# Editing an antibody Fv against an Mtc1 family protein

The target is an Mtc1 family protein from Actinomycetes, possibly a single domain of it. The site combines a helix bearing several acidic residues, neighbouring strands with hydrophobic side chains, and a loop that runs to the end of the chain.

Target sequence: MAWTWRFEKSDGTETEPALTPDEFTTQGDAESWIGEFWKELLEGGAEQVTLFEDATKIYGPMSLQAD

Starting Fv: VH: QVQLQESGPGLVKPSETLSLTCTVSGGSISEDGYYWGWIRQPPGKGLEWIGSIYYSGTPYYNPSLKSRVTISVDTSKNQFSLKMNSMTAADTAVYYCARSAYYGSDNSDYVVNYPFDYWGQGTLVTVSS VL: QSALTQPPSVSGAPGQRVAISCTGSSANIGSHTYVHWYQQLPRTAPKLLIYGNNQRPSGVPDRFSGSQSGTSASLVITGLQPEDEADYFCQSYKFIGFTFVFGTGTKVTVL

Backbone model:
């Protein structure tokens, strides 16, 4: 069971992130990783993220852009 | 059923460090889907989130408190703890530990829900000047 | 970190309807993040009352209901009872930074 992020532009098209995470074994670890690196991801061109457990979408897209 | 209990001193001197422990029973803090949090409430005032921790991950803190807060876990004791440095009279409050649980959706909404579903009784911490 | 905005107090007679607003920003209400509500009876810990905008946990009476529109949420109490006199807090979380945000709180007084 693997937790992964899909990195996207605001129009939903997939983009390659500035940082490439490994697969995570828990949802909390995947979420903690975004919490730590969201600024670098945004500066590198990712604008939103979608969370998957294996092939199942769990939630998203969630904007990386601040208020 | 999960229960949370705060423990620690009720009186702290100004400039000293608050240290609180939350003991979890009826469940394991090492389960996926839960963040373990500290929330405080000054007398007669509202709730303020201090921070939360995933048992294997990095803790998250309220940005206004981050410079003086440390949250940690001890999975072998089924506990998590709060340390808050440089206490002042403004930090006098009831301190709660609580669990926030993922309440996901099974449909097209794809929502993120982390309500605090179980709370400790709270412990009053007074900072005497 | 900004709190969600609630009126400081509302009041009603037994049997009446009261509503409590909760206003945030697009970053913390409505972008796949929803509002939760807590009831805090005098001298007790908060208790989860409504989650996911409008879902009632087991044991919560159906006279409590929630809704969300845009960047605002509302808790409605119909058939107001004396035991509903309490403080009510809304809460969401902010995805950026993974922070939890509480409302300023509303005291409900039963006349």
């Amino acid at each position: 069971m693997a937790w992964t992020w899909r990195f996207e532009k605001s129009d939903g098209t997939e983009t390659e992130p500035a940082l490439t995470p490994d697969e995570f074994t828990t949802q909390g670890d995947a979420e903690s990783w975004i919490g730590e690196f969201w600024k670098e991801l945004l500066e590198g061109g990712a604008e939103q993220v979608t969370l998957f457990e294996d092939a199942t979408k769990i939630y998203g897209p969630m904007s990386l852009q601040a208020d | 059923q999960v229960q949370l209990q705060e423990s620690g001193p009720g009186l702290v001197k100004p400039s000293e460090t608050l240290s609180l422990t939350c003991t979890v029973s009826g469940g394991s803090i090492s389960e996926d889907g839960y963040y373990w949090g500290w929330i405080r409430q000054p007398p007669g005032k509202g709730l303020e989130w201090i921070g939360s921790i995933y048992y294997s991950g990095t803790p998250y803190y309220n940005p206004s408190l981050k410079s003086r807060v440390t949250i940690s876990v001890d999975t072998s004791k089924n506990q998590f703890s709060l340390k808050m440095n440089s206490m002042t009279a403004a930090d006098t409050a009831v301190y709660y530990c609580a669990r926030s649980a993922y309440y996901g959706s099974d449909n097209s909404d794809y929502v993120v829900n982390y309500p605090f579903d179980y709370w400790g009784q709270g412990t009053l911490v007074t900072v005497s000047s | 970190q900004s709190a969600l905005t609630q009126p400081p107090s509302v009041s009603g007679a037994p049997g009446q309807r009261v509503a409590i607003s909760c206003t945030g920003s697009s970053a913390n209400i409505g972008s796949h993040t929803y509002v939760h509500w807590y009831q805090q009876l005098p001298r007790t810990a908060p208790k989860l009352l409504i989650y996911g905008n409008n879902q009632r946990p087991s044991g919560v009476p159906d006279r409590f209901s929630g809704s969300q529109s845009g960047t605002s949420a509302s808790l409605v109490i119909t058939g107001l009872q004396p035991e509903d006199e309490a403080d009510y807090f809304c809460q969401s979380y902010k995805f950026i930074g993974f922070t939890f945000v509480f409302g300023t709180g509303t005291k409900v007084t039963v006349l």

All structures and binding effects here are computed from modelled interfaces, not measured. Binder residues are marked heavy or light, and unmarked residues belong to the target. Numbering is sequential along each chain.

## 1. Heavy Y54A

The starting Fv is our first template, the best design so far. Heavy Y54A removes a ring that rests on target G28. The predicted effect is negative. Alanine finds no lasting contact, and heavy Y110 leaves K57. A methyl group is probably too short to cover the helix at this glycine.

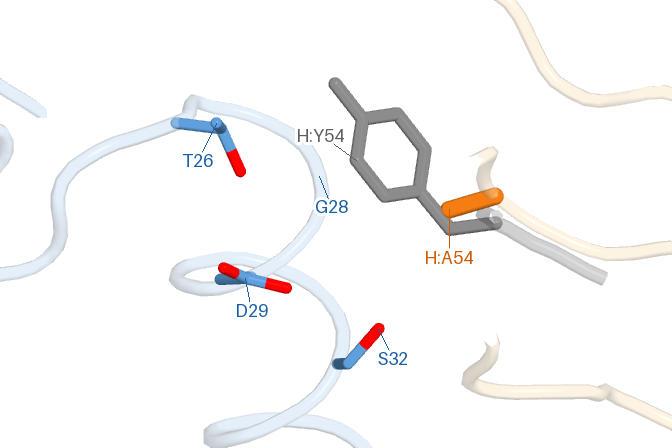
Heavy Y54A, with the old side chain gray, the new one orange, and target T26, G28, D29 and S32 blue. Here and below, any dashes link polar atoms that lie close in one sampled model; only those that persist from model to model count as bonds in the text.

## 2. Heavy Y54R and light A27F

Heavy Y54R replaces the same ring over G28, while light A27F enlarges a residue touching D67. The pair is predicted to be very harmful. The complex has no reliable pose, so there are no contacts to explain why.

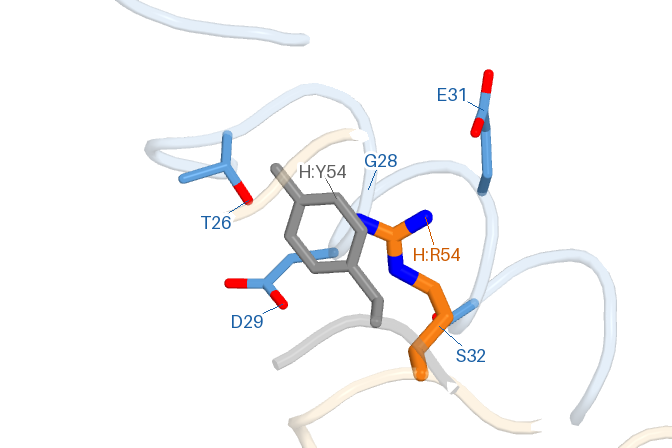
Heavy Y54R with target G28, D29, E31 and S32.

## 3. Heavy Y102P and light K94Y

Heavy Y102P removes a ring lying against Q27 and Y59, and light K94Y replaces a lysine that grazes D67. The predicted effect is strongly negative, and the Fv cannot be placed with confidence. Proline might distort heavy CDR3, but either edit could be responsible.

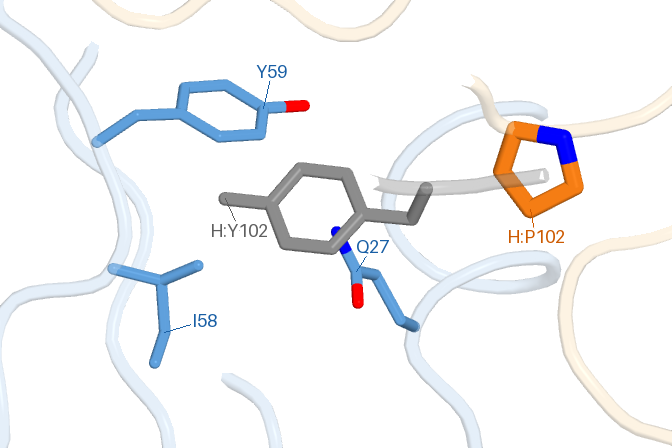
Heavy Y102P with target Q27, I58 and Y59.

## 4. Heavy Y54Q and light A27M

Heavy Y54Q and light A27M change the residues touching G28 and D67, respectively. Together they are predicted to be harmful. Glutamine stays on G28 and hydrogen-bonds to its backbone, and methionine meets A66. Losses elsewhere, including the bond from heavy D32 to the Q27 backbone, may outweigh the gains.

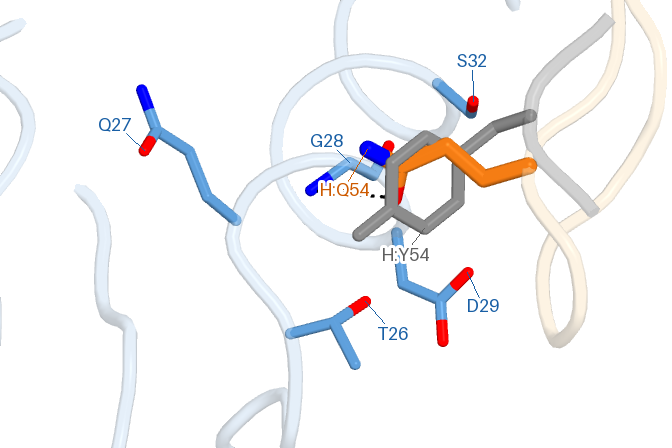
Heavy Y54Q beside target T26, Q27, G28 and D29.

## 5. Heavy Y54N and light G97V

Heavy Y54N puts a short amide in place of the ring on G28, and light G97V adds a side chain where glycine brushes W38. The predicted effect is negative. Asparagine hydrogen-bonds to S32, but heavy S56 loses its bond to D29 and the valine has no steady partner. Every replacement of heavy Y54 has come with a setback, suggesting that the ring suits this spot, though only alanine is tested alone.

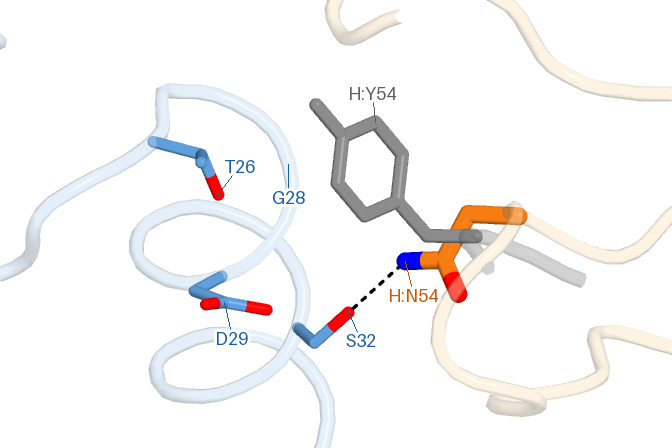
Heavy Y54N beside target T26, G28, D29 and S32.

## 6. Heavy D32F

Heavy D32F replaces an aspartate that touches T26 and hydrogen-bonds to the Q27 backbone. This edit is predicted to be very harmful, leaving no dependable pose. Aspartate suits the exposed backbone amides at the start of a helix, and a bulky ring presumably cannot stand in for it.

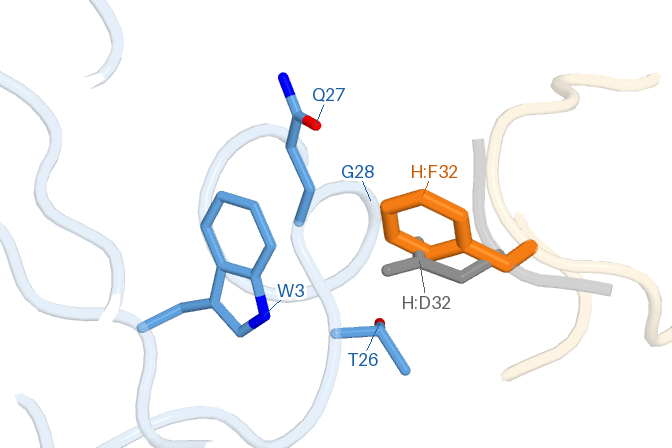
Heavy D32F with target W3, T26, Q27 and G28.

## 7. Heavy Y60F and heavy V111G

Heavy Y60F takes the hydroxyl off a tyrosine that bonds to the S32 backbone and lies on G35. Heavy V111G removes a side chain that skims Y59. The predicted effect is positive, and both edits enter the template.

Phenylalanine covers S32 and G35, while glycine only brushes Y59 and M62. Heavy CDR3 trades contacts: heavy Y102 and heavy Y110 leave Y59, heavy S108 replaces heavy Y110 against K57, and heavy D109 forms a salt bridge with that lysine. Glycine may let the loop resettle, but the two contributions cannot be separated.

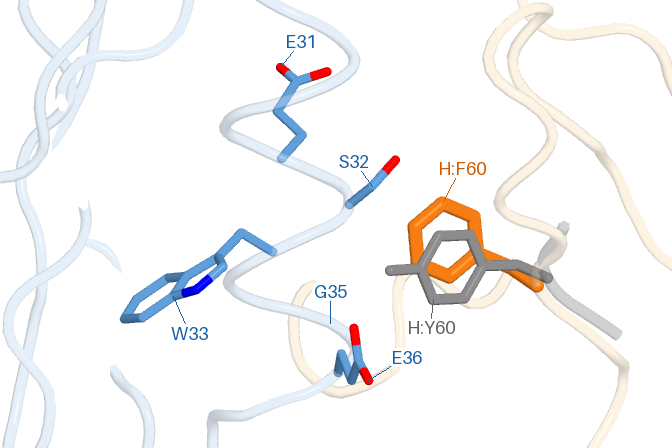
Heavy Y60F with target E31, S32, G35 and E36.

## 8. Light I96K

Light I96K puts a charge where isoleucine sits against W38 and L64. It is predicted to be helpful and is carried forward. Lysine keeps both contacts, adding a hydrogen bond to the Q65 backbone and a salt bridge with D67. Its hydrocarbon stem apparently does the isoleucine's job while its amine reaches the acidic tail.

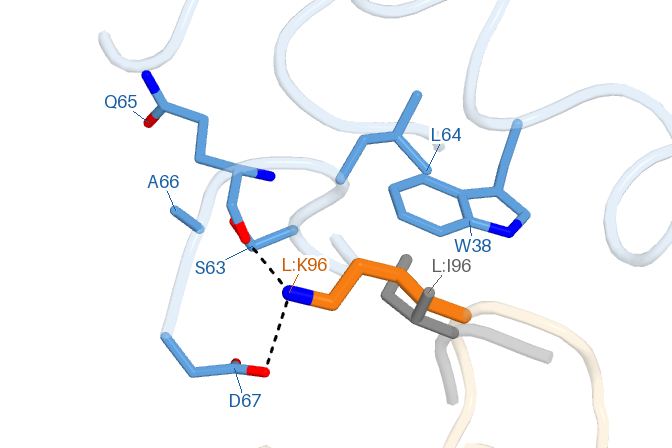
Light I96K with target W38, L64, Q65 and D67.

## 9. Light Y93I and light F95L

Light Y93I changes a residue with no stable target contact, and light F95L shrinks one nestled among W5, I34, V49 and M62. The predicted effect is strongly negative. Leucine retains only M62, isoleucine stays unengaged, and light K96 loses its bonds to Q65 and D67. An underfilled hydrophobic pocket is the likely cause, although light Y93 may also support the loop.

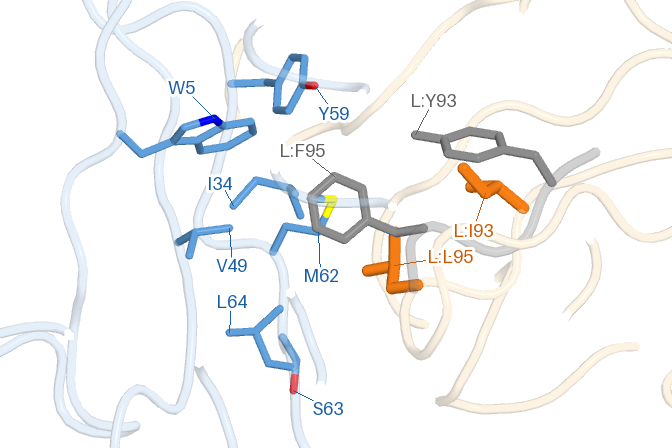
Light F95L and light Y93I with target W5, I34, V49 and M62.

## 10. Heavy Y35F and heavy Y114G

Heavy Y35F and heavy Y114G alter two tyrosines that hydrogen-bond to E31. The first also touches G28 and bonds to its backbone. This combination is predicted to be very harmful. Phenylalanine merely leans on E31, glycine has no lasting contact, and the pose shifts. Depriving the carboxylate of both donors at once may unseat the helix.

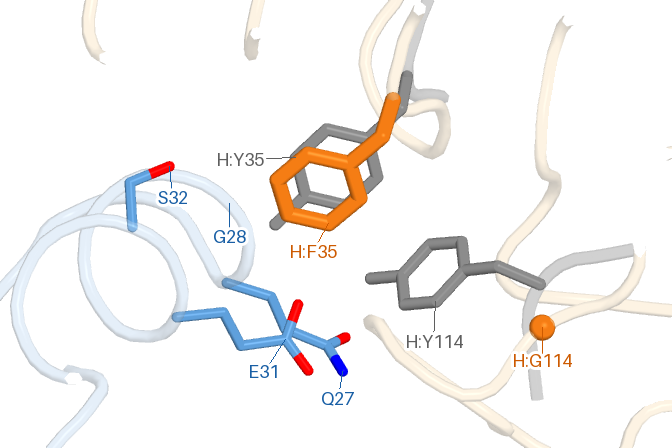
Heavy Y35F and heavy Y114G with target Q27, G28, E31 and S32.

## 11. Heavy Y114H and light F95R

Heavy Y114H changes one partner of E31, and light F95R replaces the ring among W5, I34, V49 and M62. The predicted effect is severely negative, and no trustworthy pose emerges. The cost of burying a charge in that pocket is a plausible reason, though the histidine may contribute.

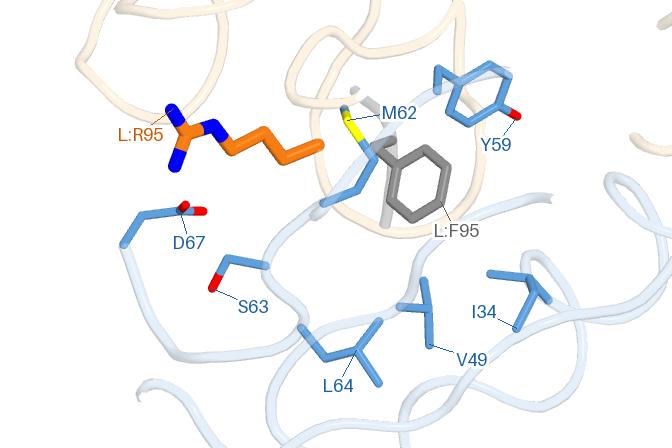
Light F95R, laid onto the template's pose, with target I34, V49, Y59 and M62.

## 12. Heavy T58S and heavy Y110D

Heavy T58S trims a residue resting on S32, while heavy Y110D replaces a ring that hardly reaches Y59. The pair is predicted to be harmful. Serine hydrogen-bonds to D29, and aspartate grazes I58, Y59 and G60. Heavy S108 loses its backbone-to-backbone bond with G60, which may matter more than the new contacts.

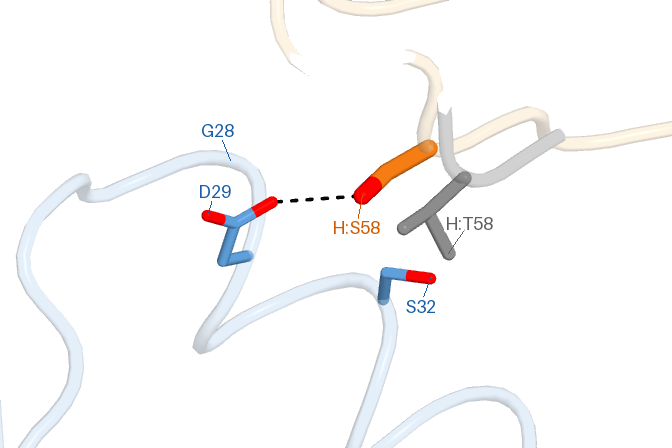
Heavy T58S beside target G28, D29 and S32.

## 13. Heavy Y102R and heavy Y114E

Heavy Y102R replaces a ring on Q27, and heavy Y114E replaces one that lies against E31 and hydrogen-bonds to it. The predicted effect is positive, so the template takes both edits.

Arginine keeps the Q27 contact, but glutamate sits close to E31, where like charges should repel. These contacts do not explain the gain. The arginine might offset the added charge, and new hydrogen bonds from heavy Y54 to T26 and heavy T58 to E36 may help. Unlike in trial 10, heavy Y35 still bonds to E31.

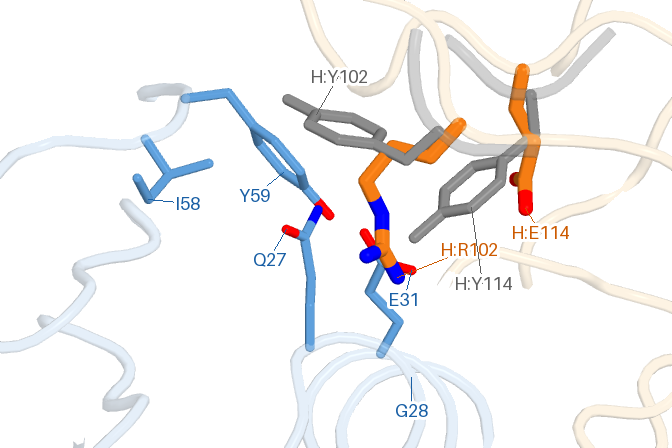
Heavy Y102R and heavy Y114E with target Q27, E31 and Y59.

## 14. Heavy V112L and light F98M

Heavy V112L lengthens a side chain on Y59, and light F98M replaces a ring against E31 and I34. The edits are predicted to be harmless but bring no gain, so the template stands. Leucine adds E31, methionine gives up I34, and heavy Y35 loses its bond to the G28 backbone. These changes may roughly cancel.

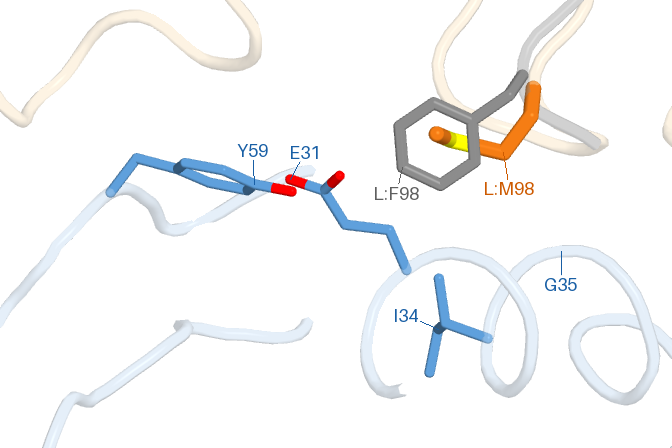
Light F98M with target E31, I34, G35 and Y59.

## 15. Heavy G111F and light T33K

Heavy G111F adds a ring where glycine skims Y59 and M62, and light T33K changes another residue in faint contact with M62. The predicted effect is strongly negative. Phenylalanine now presses on Y59 and M62, while lysine remains marginal. Light F95 loses L64, and heavy Y35 its bond to G28. The extra bulk may disturb the fit nearby, but the lysine could share the blame.

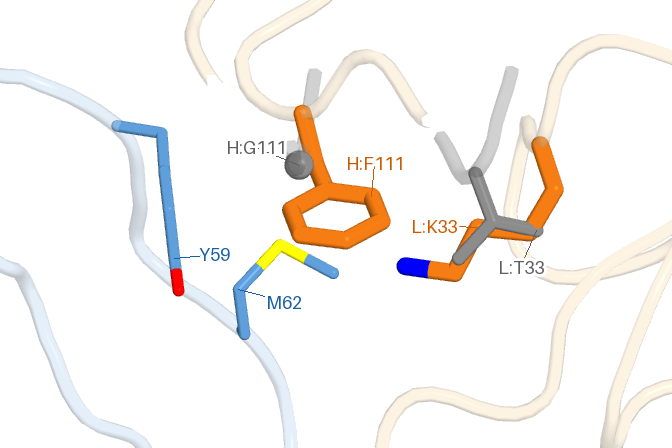
Heavy G111F and light T33K with target Y59 and M62.

## 16. Heavy V112L

Heavy V112L, at the valine touching Y59, now comes alone. Its predicted effect is neutral, and it is not kept. Leucine again reaches both E31 and Y59, and heavy Y35 again loses its G28 bond. Comparison with trial 14 suggests that light F98M is also close to neutral.

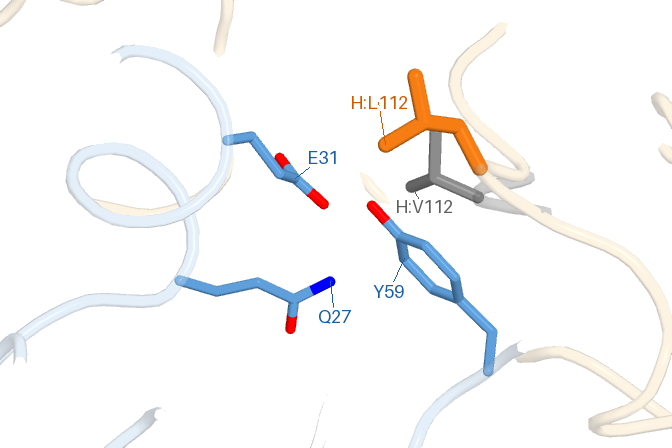
Heavy V112L with target Q27, E31 and Y59.

## 17. Light K94Y

Light K94Y replaces a lysine that, in this template, forms a salt bridge with D67. The edit is predicted to be very harmful, and the Fv's placement becomes uncertain. The charge pair probably helps hold the target's tail. This edit may also account for trial 3, although the lysine's contact there is faint.

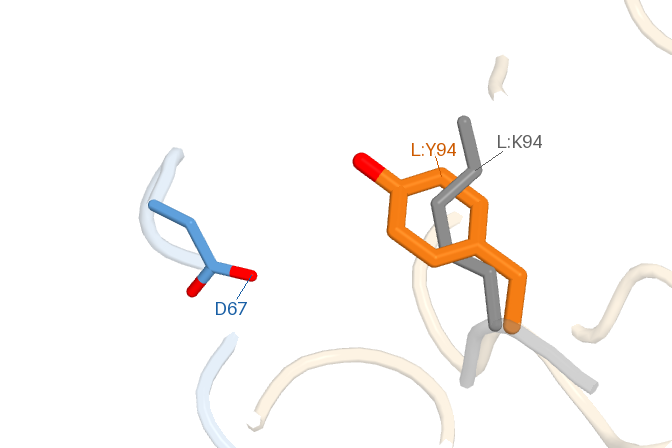
Light K94Y with target D67.

## The final design and what the target wants

The best design comes from trial 13 and is predicted to bind far better than the start. It carries heavy Y60F, heavy Y102R, heavy V111G, heavy Y114E and light I96K.

Final Fv: VH: QVQLQESGPGLVKPSETLSLTCTVSGGSISEDGYYWGWIRQPPGKGLEWIGSIYYSGTPFYNPSLKSRVTISVDTSKNQFSLKMNSMTAADTAVYYCARSARYGSDNSDYGVNEPFDYWGQGTLVTVSS VL: QSALTQPPSVSGAPGQRVAISCTGSSANIGSHTYVHWYQQLPRTAPKLLIYGNNQRPSGVPDRFSGSQSGTSASLVITGLQPEDEADYFCQSYKFKGFTFVFGTGTKVTVL

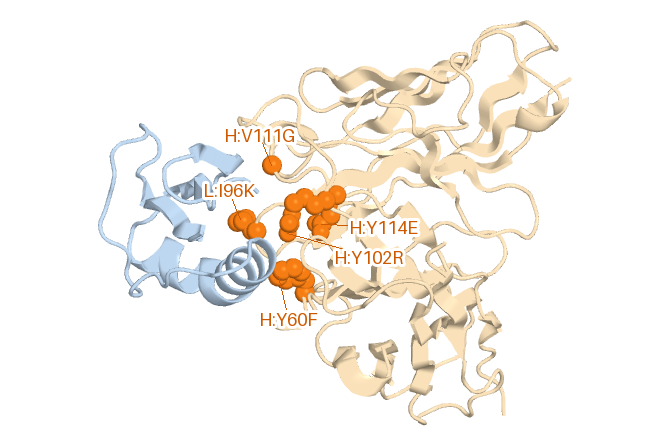
The final complex, with the target pale blue, the binder pale orange and side chains that differ from the start as orange spheres.

In light CDR3, the predictions favor an aromatic anchor flanked by positive charges. Light F95 sits among W5, V49, Y59, M62 and L64, while light K94 and light K96 pair with D67, the latter also lying along W38 and L64.

Along the helix, they favor a small acid at heavy D32, a ring over G28 at heavy Y54, and a hydrogen-bond donor for E31, supplied by heavy Y35. Heavy F60 manages without a hydroxyl. By the strands, the favored loop has a small residue at heavy G111, a backbone bond from heavy S108 to G60, and heavy D109 paired with K57. Heavy F60 and heavy G111 are supported only as a pair, as are heavy R102 and heavy E114. Heavy V112 and light F98 tolerate the hydrophobic swaps tried.

The predictions argue against shrinking or charging light F95, putting rings at heavy D32 or light K94, replacing heavy Y54, or removing both donors to E31. Bulk at heavy G111 is also disfavored, at least alongside light T33K.